Client: Which surface of the target does my nanobody cover? The target is a permease prefix domain 1-containing protein from Oscillibacter valericigenes, possibly just one domain of it.

Target sequence: MTRGEYIREVSASLKRLTKREREAIRRELDGHMEDHMESLRELGYDEELAEERTIAAMGDPEEVGRELNKQYPFR

Starting nanobody: QVQLVESGGGLVQVGGSLRLSCVVSGSFFDRSDVGWYRQAPGKRREMVADIQSNGDTNYAGSVKGRFTISRDNAKKTSYLQMNNVKPEDTGVYYCRLINAFMYWGQGTQVTVSS

The two are predicted to dock like this:
Amino acid sequence: MTRGEYIREVSASLKRLTKREREAIRRELDGHMEDHMESLRELGYDEELAEERTIAAMGDPEEVGRELNKQYPFR
Amino acid sequence: QVQLVESGGGLVQVGGSLRLSCVVSGSFFDRSDVGWYRQAPGKRREMVADIQSNGDTNYAGSVKGRFTISRDNAKKTSYLQMNNVKPEDTGVYYCRLINAFMYWGQGTQVTVSS
Repeated sequence: MTRGEYIREVSASLKRLTKREREAIRRELDGHMEDHMESLRELGYDEELAEERTIAAMGDPEEVGRELNKQYPFR
Repeated sequence: QVQLVESGGGLVQVGGSLRLSCVVSGSFFDRSDVGWYRQAPGKRREMVADIQSNGDTNYAGSVKGRFTISRDNAKKTSYLQMNNVKPEDTGVYYCRLINAFMYWGQGTQVTVSS
């Protein structure tokens, strides 16, 4: 699974959010993953391992989507 | 629903030692990697160490051999043991669960005096 595929799966599960809200979450998650990958590279992870560890650390995309949906109650 | 509280900071002499604690309430600690970061005045926050959920550790070159990260899953706590501290170690130290939810604590100040 790539970073882009992960973000798309999380975004697809955000049914309770507007399109604008989903785009904001996508941008925040993408930036968060990039920042973490950069931190891991600074600790000595190579680029492939940094991406692999970052995706693994984010968790199951469906579970993440469910938790993010809870932050946007009924609209 | 996740709260992180850092503690153990304070004034420490150059060459001395200090142990920081990060207590996490809520879910996900056992399955999450933990990162320790620091932010010196006027600088960006930088990661100094991480510890994976399986216990594997990595360190920034500037702290390798001097800092030790650990975790206690029963107490939902991570520790950062700082030894042989240097003036450049001065800053606010933060812990974080590495996951998609982007939670930060308030940090704990470490000041290294000469």

Consultant: It covers a mostly helical face. The binder's CDR3 loop lies against target H32, H36, A57, M58, V64 and L68, while CDR2 and the framework meet S39, L43, Y45 and R53. All structures and binding changes here are computed, not measured. Numbering is sequential along each chain, with no antibody scheme, and each step is built on and compared with the best design so far, the reference.

Client: Does binding survive D33->S and R96->K intact?

Consultant: Yes, it is predicted to stay about level, so the reference stands. In CDR1, D33 forms a salt bridge with target R53, whereas serine rests against target A57. In CDR3, lysine packs against target H32, which arginine only grazes. The pose shifts, and the contacts gained may offset those lost.

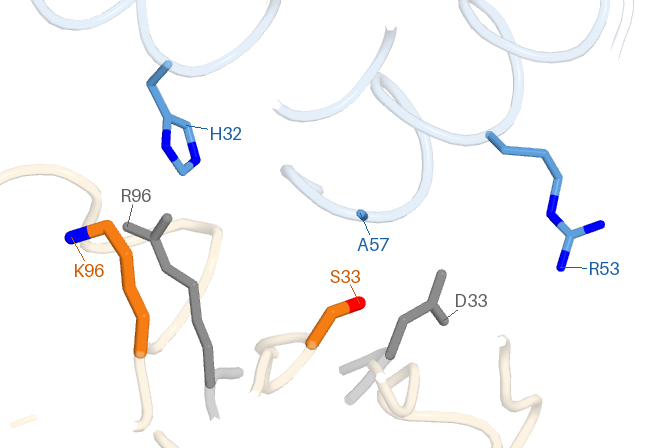
D33->S and R96->K, with old side chains gray, new ones orange, and target H32, R53 and A57 blue. The close-ups each come from a single predicted structure, whose polar contacts are dashed; the text follows the consensus of the predictions, so the two can differ.

Client: Assess whether F101->S and M102->F damage binding.

Consultant: They do; predicted binding suffers badly. In the reference's CDR3, F101 lies against target V64, E67 and L68, and M102 against target E28 and H32. The variant has no reliable pose. Small, polar serine probably cannot cover that largely nonpolar patch, though either mutation could be responsible.

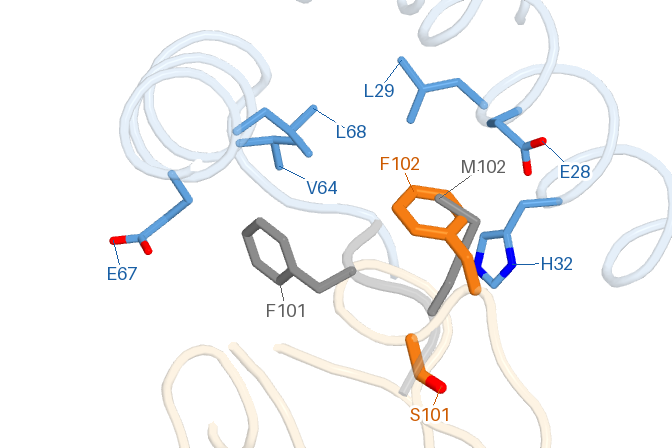
F101->S and M102->F near target E28, H32, V64 and L68.

Client: D50->K with N99->T: keep or toss, binding-wise?

Consultant: Toss; modelled binding worsens. D50 in CDR2 touches target L43 and hydrogen-bonds to Y45, while N99 in CDR3 has a backbone hydrogen bond with target H32. The variant cannot be placed confidently, so repulsion between the lysine and nearby target R53 is only a guess.

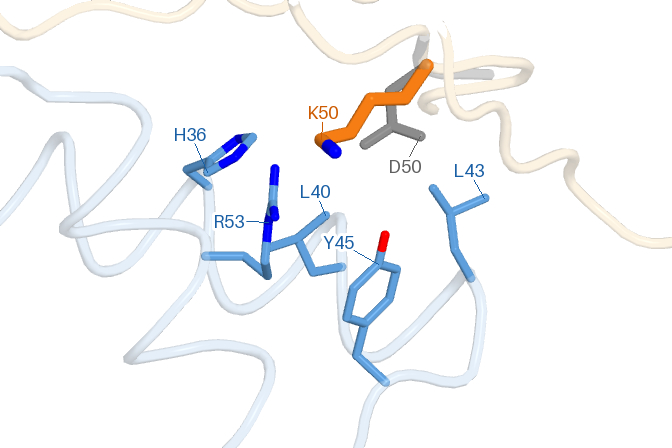
D50->K among target L40, L43, Y45 and R53.

Client: Is the variant with N58->D and F101->R worse at binding than the reference?

Consultant: Yes, it is predicted to be worse. N58 in CDR2 hydrogen-bonds to target Y45, and binder F101 covers target V64 and L68. The new contacts are uncertain, but a charged arginine plausibly suits those hydrocarbon side chains less than a phenyl ring does.

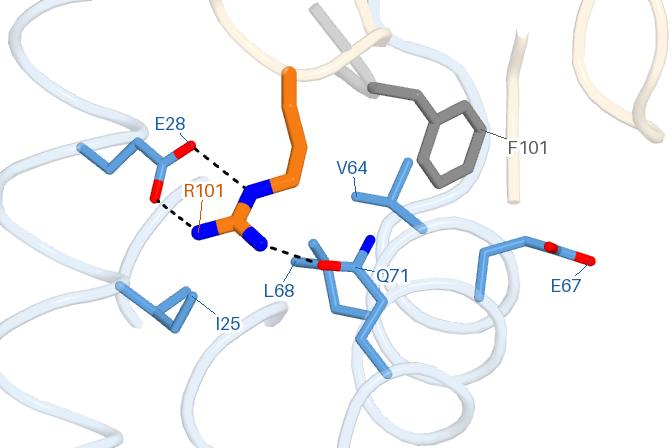
F101->R beside target V64, E67, L68 and Q71.

Client: Does binding survive D50->W, R96->K and N99->R intact?

Consultant: Yes, computed binding is about the same, and the reference stays. Tryptophan trades the aspartate's contacts with target L43 and Y45 for H36. Lysine settles against target H32, and arginine forms a salt bridge with target E63. The backbone bond to H32 passes from binder position 99 to I98, so gains and losses seem to balance.

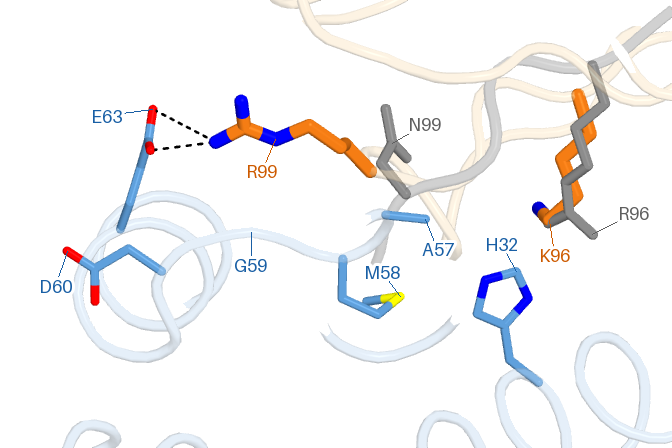
N99->R and R96->K with target H32, M58 and E63.

Client: Assess whether N58->T and I98->S damage binding.

Consultant: They do, severely, in the prediction. Binder N58 bonds to target Y45, and I98 in CDR3 packs against target H36 and A57. No dependable pose emerges, but serine would probably leave the isoleucine's space underfilled.

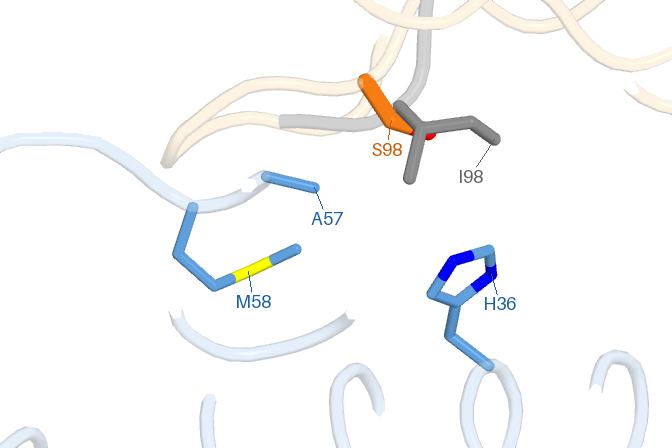
I98->S laid onto the earlier design's pose, near target H36, A57 and M58.

Client: N58->A with A100->P: keep or toss?

Consultant: Keep; predicted binding improves, and this becomes the reference. Alanine gives up the hydrogen bond to target Y45 but packs against both Y45 and L43. In CDR3, proline retains the old contacts with target M58 and V64 and adds L29. It offers more nonpolar surface and may steady the loop, though the two mutations' effects cannot be separated.

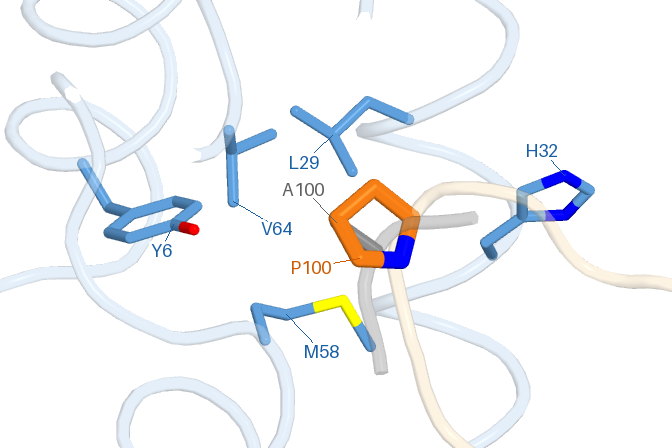
A100->P beside target L29, M58 and V64.

Client: Is the variant with R96->H, I98->K and P100->S worse than the reference?

Consultant: Yes, it is expected to bind far worse. Binder R96 only brushes target H32, but I98 covers target H36 and A57, and P100 meets target L29, M58 and V64. With no trustworthy pose, I can only infer that charged and polar replacements suit these packing sites poorly.

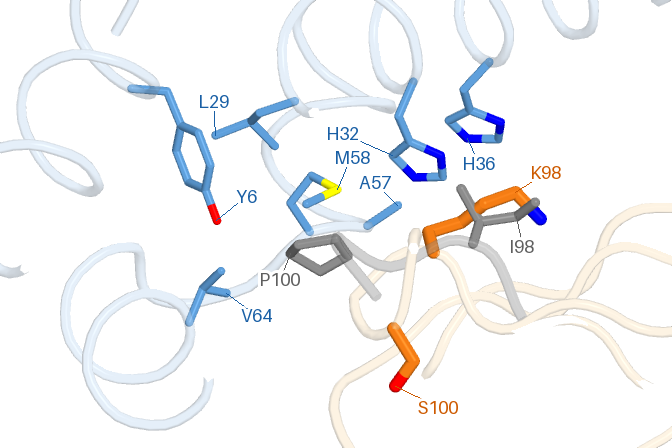
I98->K and P100->S with target H36, A57, M58 and V64.

Client: Does binding survive I98->F, N99->M and F101->N intact?

Consultant: No, modelled binding weakens sharply. In the reference, I98 sits on target H36 and A57, N99 skims target A57 and M58, and F101 lies on target E67 and L68. The variant's placement is unresolved. Losing the ring at 101 is one suspect among the three changes.

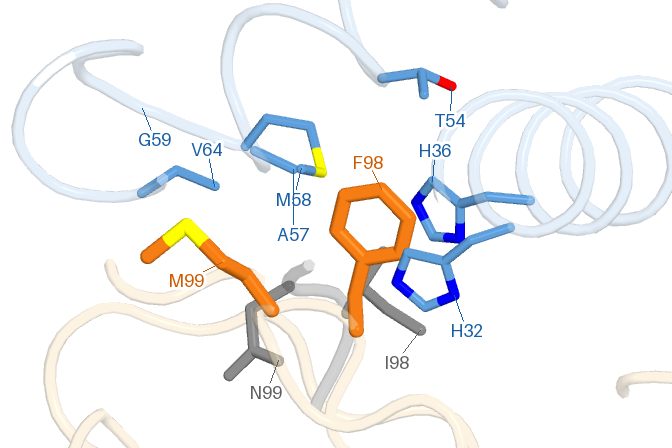
I98->F and N99->M near target H32, H36, A57 and M58.

Client: Assess whether I98->M and P100->N damage binding.

Consultant: They do; computed binding suffers. Methionine keeps the isoleucine's contacts with target H36 and A57 and adds H32. Asparagine, however, leaves the proline's patch of target L29, M58 and V64 to hydrogen-bond with Q71, and the pose shifts. That polar bond may not repay the lost hydrophobic packing.

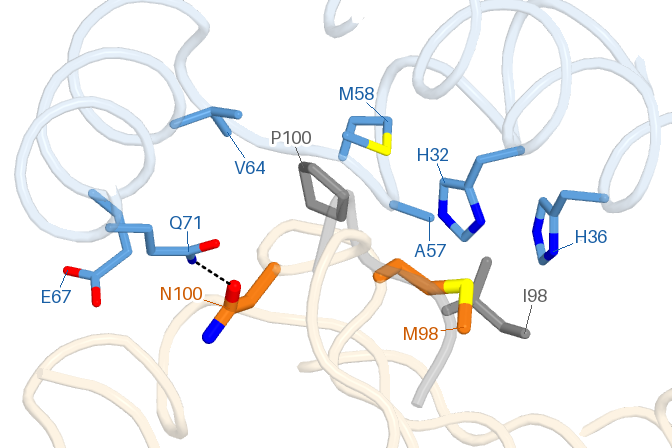
I98->M and P100->N with target H32, H36, V64 and Q71.

Client: I98->T with M102->L: keep or toss?

Consultant: Toss; predicted binding worsens greatly. Binder I98 packs against target H36 and A57, and binder M102 against target H32. The replacements cannot be located reliably. Threonine branches like isoleucine but is smaller and polar, which may weaken the packing.

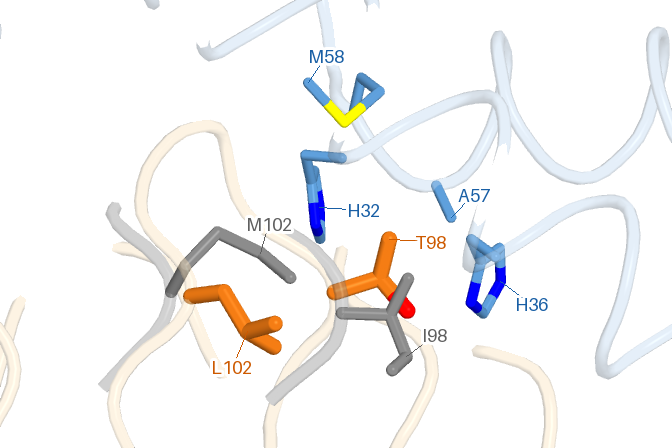
I98->T and M102->L near target H32, H36 and A57.

Client: Is the variant with D30->S and I98->F worse than the reference?

Consultant: Yes, it is predicted to be worse. Position 30 in CDR1 has no steady target contact with either residue. Phenylalanine reaches beyond target H36 and A57 to H32, T54 and M58, while binder P100 loses target L29 and binder F101 loses target E67. These contacts do not clearly explain the decline.

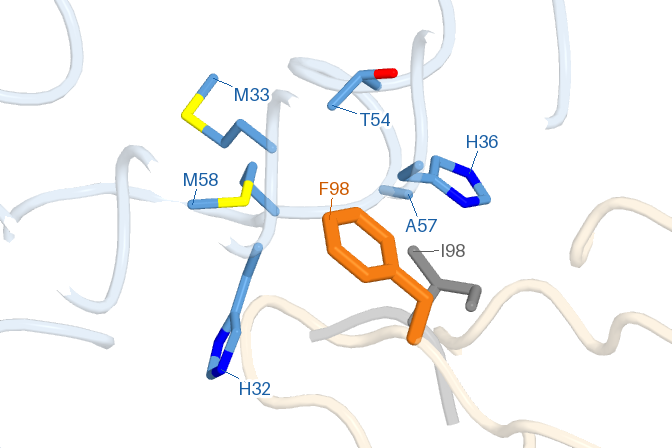
I98->F among target H32, H36, T54, A57 and M58.

Client: Does binding survive D33->S, I98->F and N99->G intact?

Consultant: Yes, and it is predicted to improve, so all three enter the reference. Phenylalanine again spreads across target H32, H36, T54, A57 and M58. Glycine makes a backbone hydrogen bond with target H32, where asparagine only skimmed A57 and M58. Serine touches target A57 more lightly than aspartate did. Since F98 also appears in losing variants, its context seems to matter: smaller neighbours may let the ring settle.

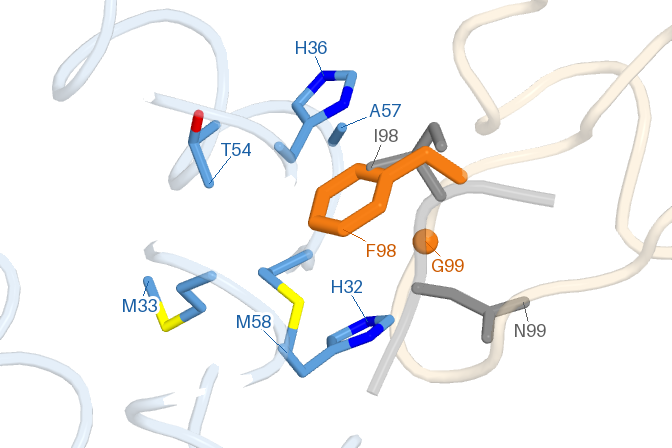
I98->F and N99->G with target H32, H36, T54 and M58.

Client: Assess whether Y59->I and F98->S damage binding.

Consultant: They do; modelled binding falls. Position 59 in CDR2 just grazes target L43 either way. Serine reduces the ring's broad packing to faint contact with target H32, H36 and A57, making it the likelier cause.

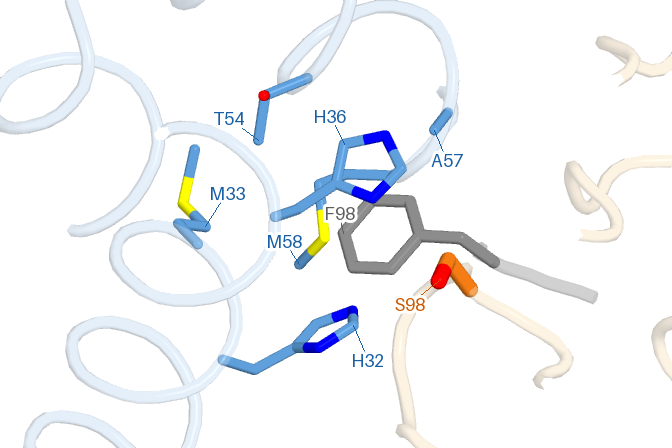
F98->S beside target H32, H36, T54 and A57.

Client: R31->N, S33->I and P100->T: keep or toss?

Consultant: Toss; expected binding drops steeply. R31 in CDR1 forms a salt bridge with target E63, binder S33 sits lightly by target H36 and A57, and binder P100 packs on target M58 and V64. The variant has no convincing pose. Lost charge, added bulk and a looser loop could each contribute.

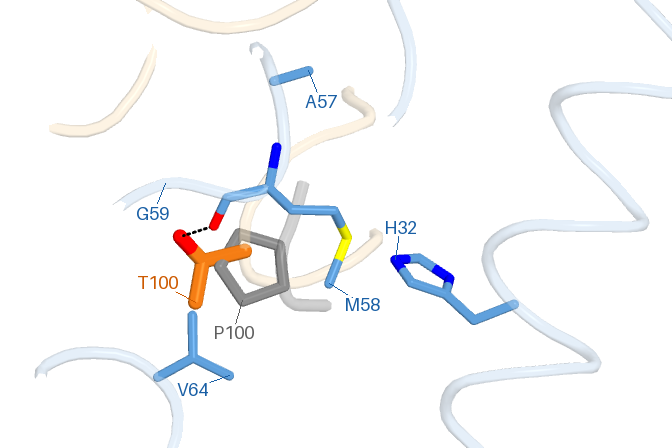
P100->T near target H32, M58 and V64.

Client: Is the variant with T57->A and M102->G worse than the reference?

Consultant: No, it is predicted to be better, and it becomes the reference. In CDR2, threonine grazes target Y45, whereas alanine grazes target R53. Binder position 102 hardly touches target H32 before or after. Both mutations trim peripheral side chains, but the contacts do not explain the gain.

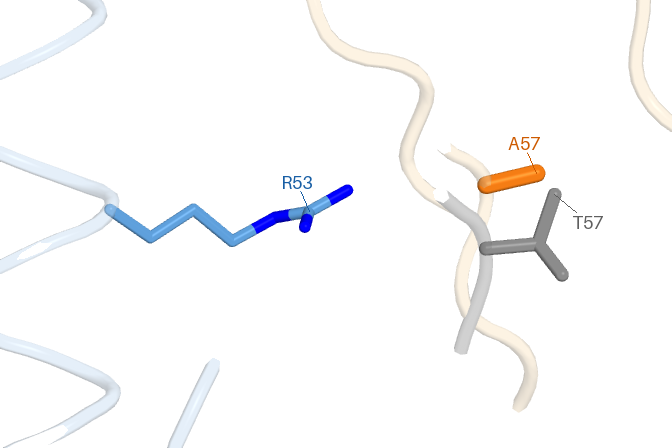
T57->A beside target R53.

Client: Does binding survive S33->V and Y59->F intact?

Consultant: No, computed binding weakens greatly. Valine presses on target H36, which serine only brushes, while binder position 59 stays marginal to target L43. Binder D50 also moves from target L40 to L43. A branched residue at 33 may crowd the site, though such modest changes hardly account for so large a loss.

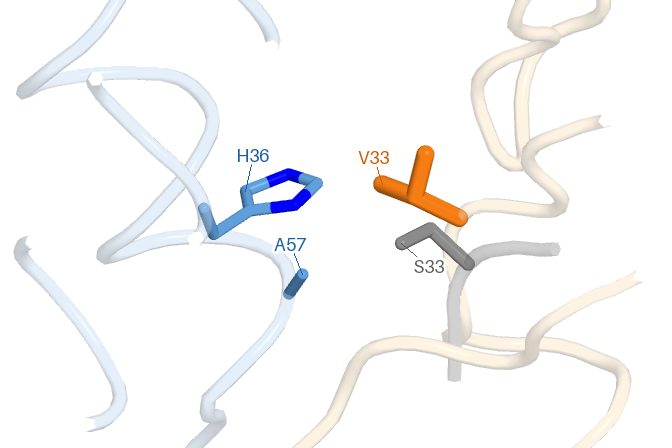
S33->V next to target H36 and A57.

Client: Assess whether R31->H and F101->L damage binding.

Consultant: They do; predicted binding suffers heavily. Histidine, shorter and mostly neutral, loses the arginine's salt bridge with target E63. Leucine keeps the ring's contact with target L68, yet binder Y37 loses its hydrogen bond to target S39, and binder P100 comes off target M58. Both the missing charge and altered packing may matter.

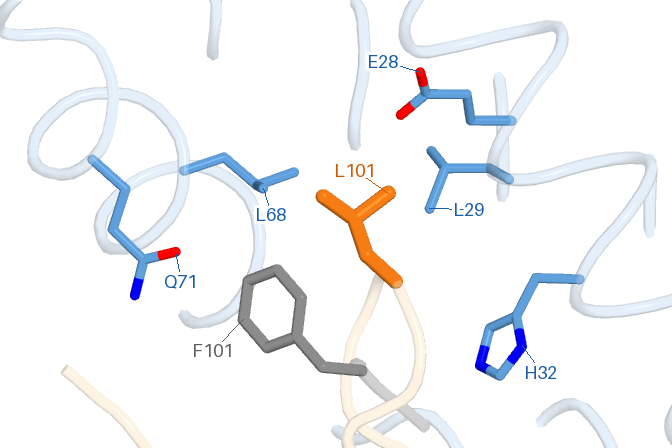
F101->L near target L29, H32, L68 and Q71.

Client: D56->E with G99->V: keep or toss?

Consultant: Toss; modelled binding is far worse. D56 in CDR2 holds target R53 through a salt bridge and a backbone hydrogen bond, but the longer glutamate scarcely touches it. Valine packs against target M58 as binder P100 loses that contact, and the glycine's backbone bond to target H32 passes to binder F98. Precise geometry may count at both sites.

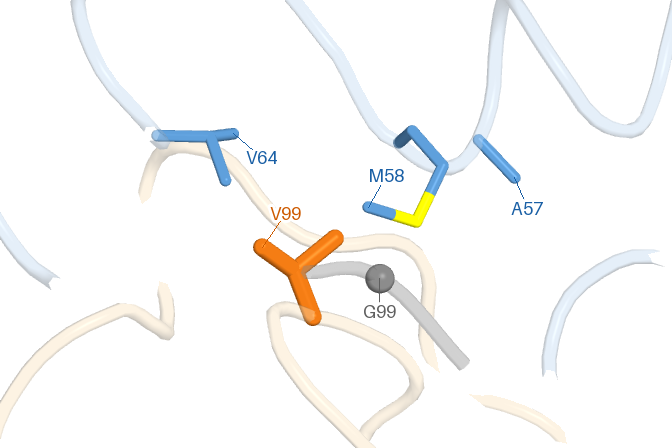
G99->V beside target A57, M58 and V64.

Client: Which design comes out best overall?

Consultant: The one carrying D33->S, T57->A, N58->A, I98->F, N99->G, A100->P and M102->G. It is predicted to bind far better than the starting nanobody, with moderate confidence in its interface.

Final sequence: QVQLVESGGGLVQVGGSLRLSCVVSGSFFDRSSVGWYRQAPGKRREMVADIQSNGDAAYAGSVKGRFTISRDNAKKTSYLQMNNVKPEDTGVYYCRLFGPFGYWGQGTQVTVSS

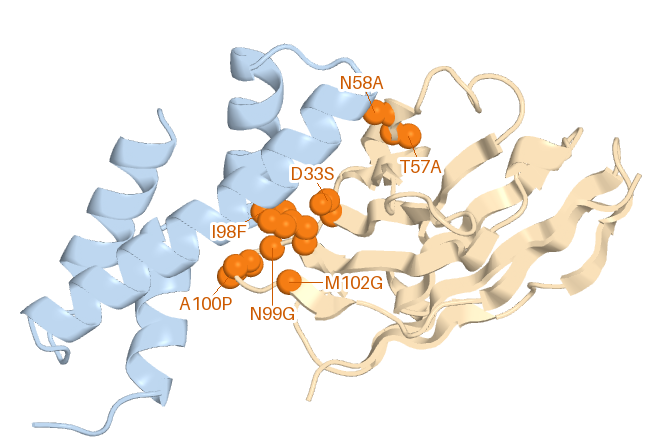
The whole final complex, with the target pale blue, the binder pale orange and side chains that differ from the start as orange spheres.

Client: What does this target want from a binder?

Consultant: The predictions favor a largely hydrophobic CDR3 tip on the helical face. Binder F98 covers target H32, H36, T54, A57 and M58, and is favored in company with small S33 and G99, the latter making a backbone bond to target H32. Binder P100 fits target M58 and V64, and binder F101 rests on target L68.

Around that core, they favor complementary charges: binder R31 opposite target E63, and binder D50 and D56 opposite target R53. Framework Y37 hydrogen-bonds to target S39, and framework M47 packs against target S39 and L43. Small residues appear to suit binder position 58, against target Y45, and the peripheral binder positions 57 and 102.

They disfavor binder variants with polar residues at 98 or 100, branched ones at 33 or 99, or replacements for R31, D56 or F101, even conservative ones. Every step combines mutations, so these preferences are inferences, best supported for the combinations in which they appear.